The starting design is a 121-residue nanobody, modelled against an Abi-like protein from Bacteroidales (possibly just one domain of it). Nothing here is measured: structures and binding effects alike are computational predictions.

Target: MTKTATTIDEQIDLLKERGLTIQDEHKAREILLDIGYYRLGFYLFPFEKSFPNLSNRTHDYFPGATFEDAVNLYYFDFDLRLLLLRYLTRIEIAFCTALVYNLSNKYNSNSGYSENS

Starting nanobody: DVQLQESGGGSVQAGGSLTLSCTASGLVFLIPMMGWYRQAPGKERELIATILSNGKTMYKDSVQGRFIITRDNTGDNTKSTVTLQMNRLKPEDTAVYYCNTFVAIPYAVTWGQGTRVTVSS

Residues are numbered sequentially along each chain, not by an antibody scheme. The nanobody sits across target helices and a neighbouring loop. CDR1 meets the target's Leu73, Phe76 and Leu80, while CDR2 reaches its Phe47, Phe62 and Asp69. CDR3 stretches from the target's Arg81 to its Phe42 and Phe51, with framework residues also touching the loop. Each variant is built on the best design so far, the baseline, and compared with it.

## A larger ring at 107

Would the nanobody bind better or worse after Tyr107Trp? Neither: predicted binding is similar, and the baseline stays. In CDR3, tyrosine rests against the target's Phe42 and hydrogen-bonds to its backbone. Tryptophan gives that up and leans on the target's Phe45 and Phe51, apparently an even trade within this aromatic patch.

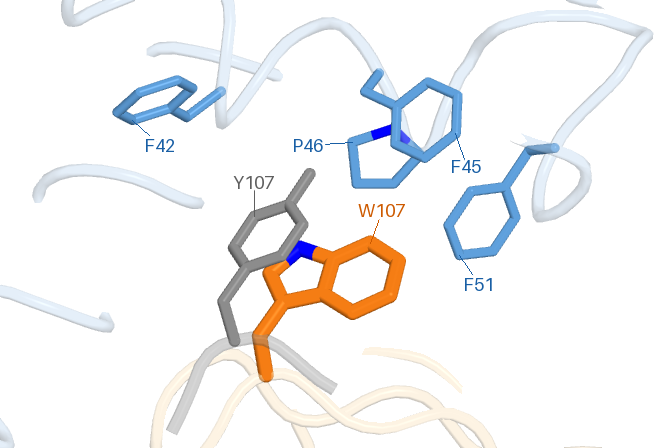
Tyr107Trp beside the target's Phe42, Phe45, Pro46 and Phe51, with the old side chain gray, the new one orange and target residues blue. In every panel, a dashed line is a polar contact in that particular model; the text follows the consensus of the predictions, so the two can differ.

## An amide at 53

What verdict would you give Ser53Asn? Favourable: predicted binding goes up, and this becomes the baseline. Both side chains at this CDR2 position touch the target's Phe76, while the binder's Phe102 loses contact with the target's Leu73. The larger asparagine may cover the ring better, but the contacts don't explain the gain.

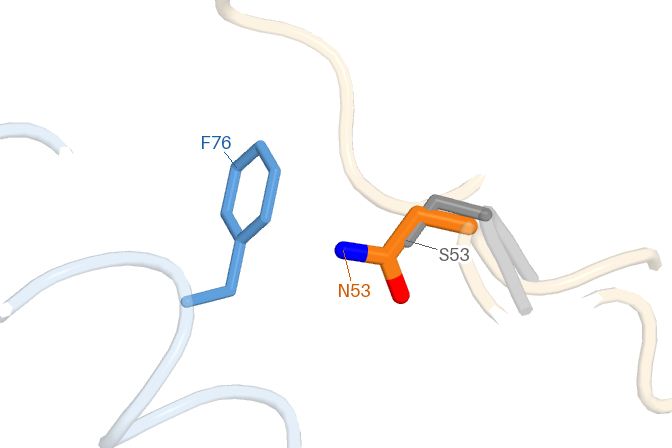
Ser53Asn beside the target's Phe76.

## Branching at 104

Would you expect Ala104Val to help the nanobody engage the target? Yes, it is predicted to help, and the change is kept. This CDR3 residue stays against the target's Asp77 but swaps Tyr43 for Leu73. The binder's Phe102 also regains that leucine, though its Asn53 eases away from the target's Phe76. Valine's extra methyl groups probably fill hydrophobic space that alanine leaves open.

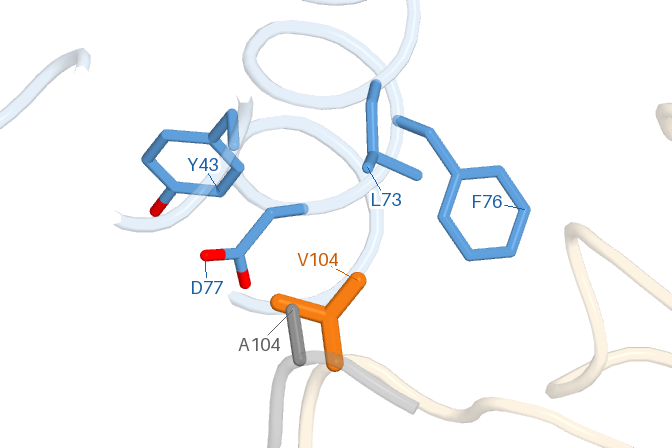
Ala104Val with the target's Tyr43, Leu73, Phe76 and Asp77.

## Positions 56 and 102

Would the nanobody fare better or worse with Lys56Asn and Phe102Tyr together? Far worse, by prediction, so neither is kept. In CDR2, Lys56 forms a salt bridge with the target's Asp69 and a hydrogen bond to its Gly64 backbone. Asparagine manages only a hydrogen bond to Asp69. In CDR3, Tyr102 holds the target's Pro46 and Phe51 but loses Leu73.

Elsewhere, the binder's Tyr37 loses its hydrogen bond to the target's Phe51 backbone, and new contacts with the target's Asn72 and Leu80 don't compensate. The missing charge is a plausible cause, but this variant cannot separate the changes.

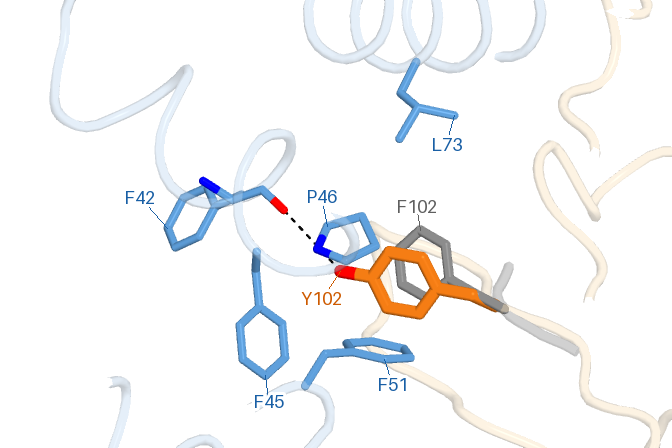
Phe102Tyr with the target's Phe42, Phe45, Pro46, Phe51 and Leu73.

## An acid at 105

How would you judge Ile105Asp? Very unfavourable: predicted binding drops sharply, and the baseline stands. This CDR3 isoleucine lies against the target's Leu80 and Arg81, whereas aspartate only brushes its Tyr43 and Asp77. The binder's Tyr107 also loses its hydrogen bond. An acid might seem a good partner for arginine, but no salt bridge appears, suggesting that this spot needs nonpolar contact.

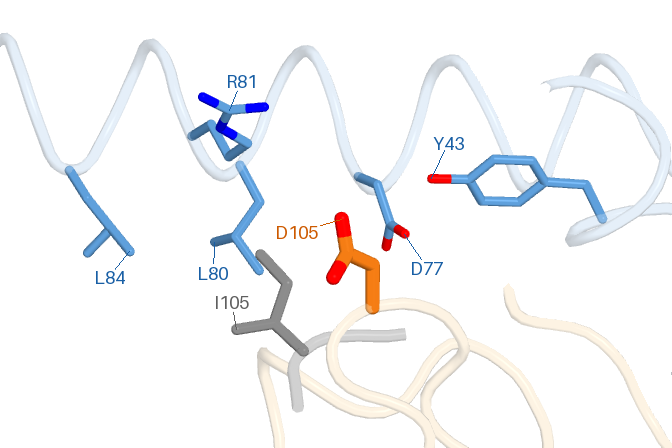
Ile105Asp with the target's Tyr43, Asp77, Leu80, Arg81 and Leu84.

## An acid at 104

Should Val104Asp help engagement? No, it is predicted to hinder it severely, and valine stays. Valine touches the target's Leu73 and Asp77, while aspartate finds no lasting partner. The binder's Met58 and Lys60 lose contacts too. A carboxylate here would probably be stripped of water and repelled by the target's Asp77.

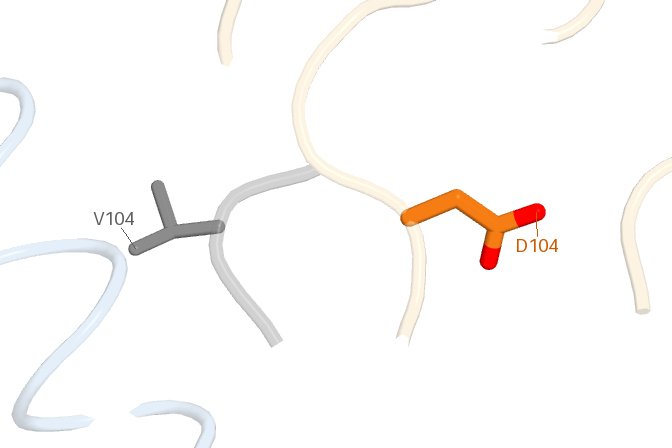
Val104Asp, with the old binder laid onto the new pose and no target residue close enough to draw.

## Positions 56 and 107

Would Lys56Ile with Tyr107Phe bind better or worse? Much worse, the prediction says, and both are dropped. Isoleucine cannot reproduce lysine's polar bonds to the target's Asp69 and Gly64, and phenylalanine lacks the hydroxyl that presumably bonds to its Phe42 backbone. The variant cannot be placed reliably on the target, so its contacts are unknown and the blame cannot be divided.

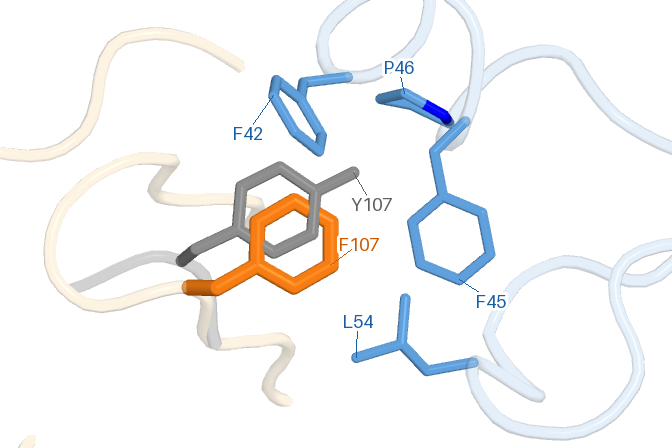
Tyr107Phe with the target's Phe42, Phe45, Pro46 and Leu54.

## Positions 32 and 53

What is your verdict on Pro32Ala plus Asn53Lys? Favourable: computed binding rises, and both enter the baseline. In CDR1, proline touches the target's Leu73 and Phe76, and alanine keeps only Phe76. Lysine lies against that same ring, which asparagine was by now only grazing.

The binder's Val104 also reaches the target's Phe76 and its Phe29 meets the target's Leu80, though its Met33 leaves the target's Pro46. A closer fit around the ring may explain the gain, but neither change can take the credit alone.

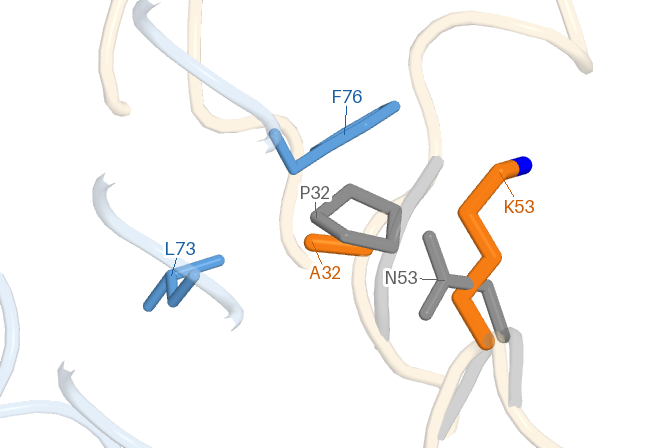
Pro32Ala and Asn53Lys with the target's Leu73 and Phe76.

## A flexible chain at 102

Would you expect Phe102Met to help? No, it is predicted to hinder binding, so phenylalanine stays. The ring spans the target's Pro46, Phe51 and Leu73, while methionine reaches only Phe51. The binder's Met33 recovers the target's Pro46, but its Tyr107 no longer presses against the target's Phe42. Being hydrophobic is apparently not enough here, and a broad, rigid ring seems to bridge the gap better.

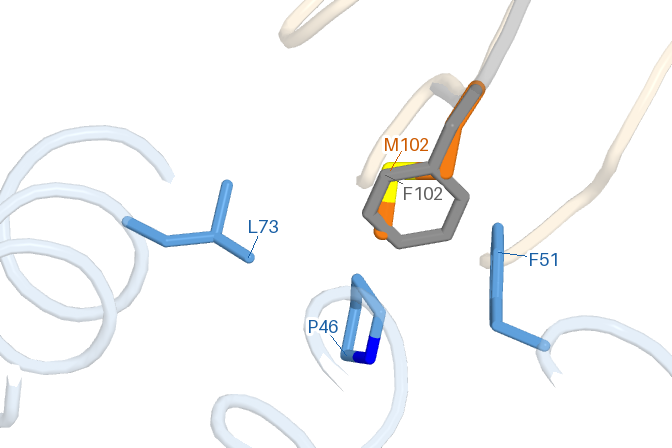
Phe102Met with the target's Pro46, Phe51 and Leu73.

## One carbon fewer at 105

Would the nanobody hold the target more or less tightly after Ile105Val? Neither: binding is expected to be similar, and isoleucine stays. Valine keeps the contacts with the target's Leu80 and Arg81. Set beside the aspartate variant, this suggests that nonpolar character matters more here than exact length.

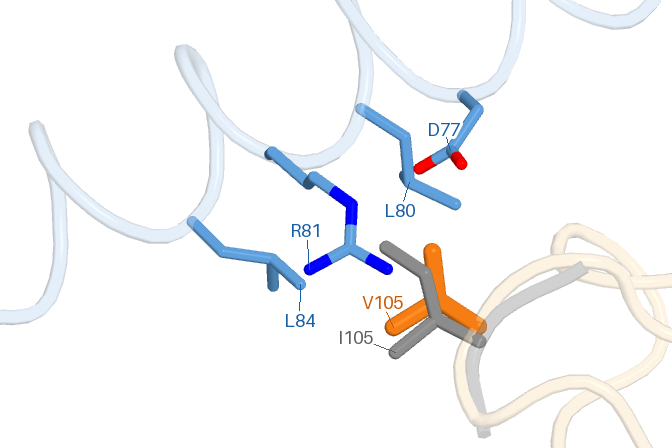
Ile105Val with the target's Asp77, Leu80, Arg81 and Leu84.

## The hydroxyl at 59

How would you rate Tyr59Phe? Neutral: predicted binding is flat, and the baseline holds. Either ring at this CDR2 position only skims the target's Phe62 and Pro63, so the hydroxyl appears to contribute little.

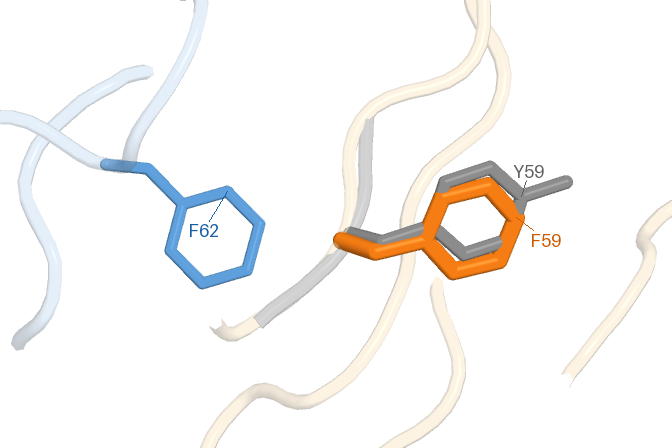
Tyr59Phe near the target's Phe62.

## An acid at 58

Will Met58Glu help the nanobody engage? No, it is expected to hinder it greatly, and methionine stays. This CDR2 side chain nestles among the target's Phe47, Phe62, Gly64 and Ala65. With glutamate, the model finds no convincing way to dock the nanobody. The likely problem is burying a charge in a hydrophobic pocket, with the target's Asp69 nearby.

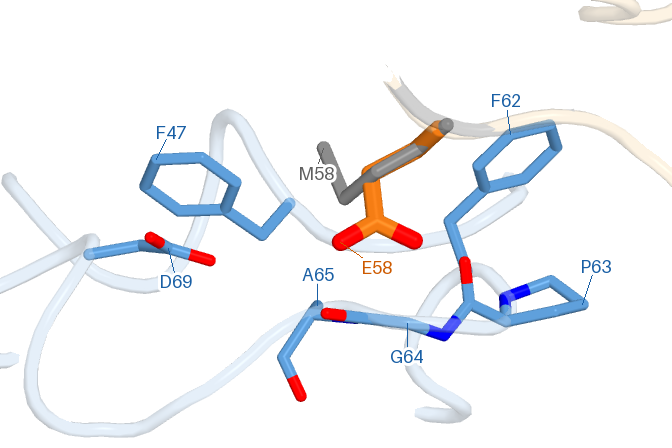
Met58Glu, with the variant laid onto the earlier design's pose, beside the target's Phe47, Phe62, Pro63, Gly64, Ala65 and Asp69.

## A positive charge at 30

Better or worse after Leu30Arg? Neither: modelled binding is about the same, and leucine stays. Both side chains at this CDR1 position touch the target's Leu80. Arginine's carbon stem can probably stand in for leucine while its charged tip stays in water.

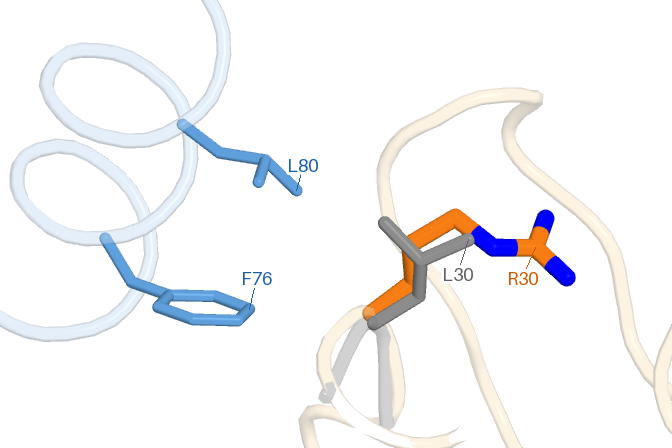
Leu30Arg with the target's Phe76 and Leu80.

## A longer chain at 31

What verdict does Ile31Met earn? Neutral: predicted binding holds level, and the change is not kept. Both residues make only glancing contact with the target's Phe76, so this CDR1 position seems peripheral. The binder's Met33 regains the target's Pro46 without evident benefit.

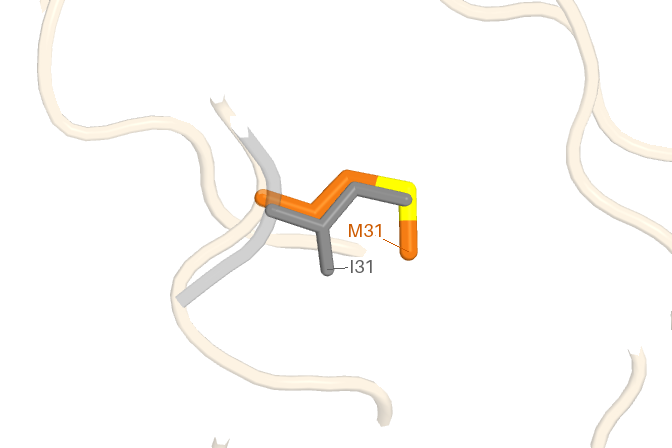
Ile31Met, with no target residue close enough to draw.

## More bulk at 109

Would you expect Val109Trp to help? No, predicted engagement seems unaffected, and valine stays. Tryptophan keeps this CDR3 position's contacts with the target's Phe51 and Pro52 and adds Phe45, while the binder's Met33 again meets the target's Pro46. There is room for bulk, but the added contact brings no clear gain.

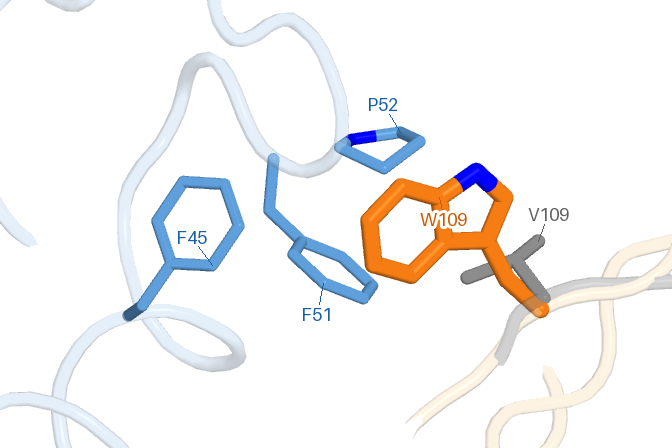
Val109Trp with the target's Phe45, Phe51 and Pro52.

## An amide at 56

Would the nanobody bind better or worse after Lys56Gln? Far worse, according to the model, so lysine stays. Lysine ties together the target's Asp69 and Gly64 backbone, and with glutamine no trustworthy binding arrangement emerges. Glutamine is long and polar but uncharged, which points to the salt bridge as the likely loss. Losing lysine alone could therefore account for both earlier paired variants at this position, leaving the effects of Phe102Tyr and Tyr107Phe unresolved.

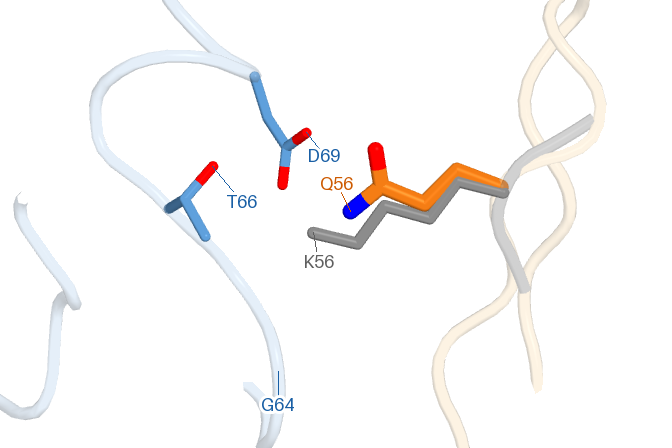
Lys56Gln, with the variant laid onto the earlier design's pose, beside the target's Gly64, Thr66 and Asp69.

The best design overall carries Pro32Ala, Ser53Lys (by way of asparagine) and Ala104Val. It is predicted to bind far better than the start, with moderate confidence in the modelled interface.

Final nanobody: DVQLQESGGGSVQAGGSLTLSCTASGLVFLIAMMGWYRQAPGKERELIATILKNGKTMYKDSVQGRFIITRDNTGDNTKSTVTLQMNRLKPEDTAVYYCNTFVVIPYAVTWGQGTRVTVSS

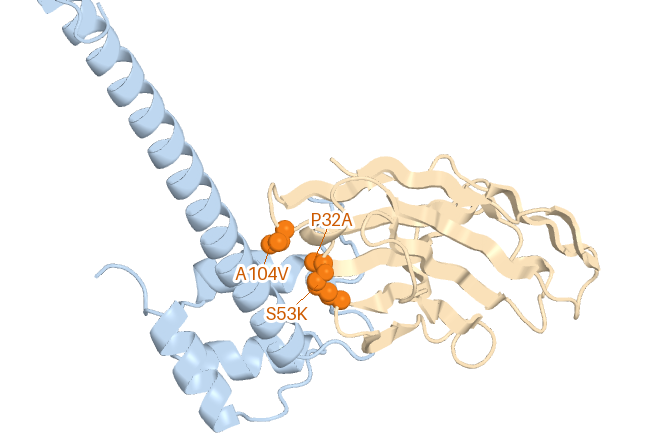
The whole final complex, with the target pale blue, the binder pale orange and side chains that differ from the start as orange spheres.

The predictions favour a largely hydrophobic interface with a well-placed positive charge: the binder's Lys56, facing the target's Asp69. They also favour methionine at binder position 58, between the target's Phe47 and Phe62, and phenylalanine at 102, spanning its Pro46, Phe51 and Leu73. Branched nonpolar side chains suit 104 and 105 along the target helix bearing Asp77 and Leu80, with valine at the first and isoleucine or valine at the second. Alanine at 32 and lysine at 53 are favoured as a pair around the target's Phe76.

Binder positions 30, 31, 59 and 109 tolerate the changes tried, and 107 accepts tyrosine or tryptophan. The predictions argue against removing the charge at 56, trading the ring at 102 for a flexible chain, or putting an acid at 58, 104 or 105.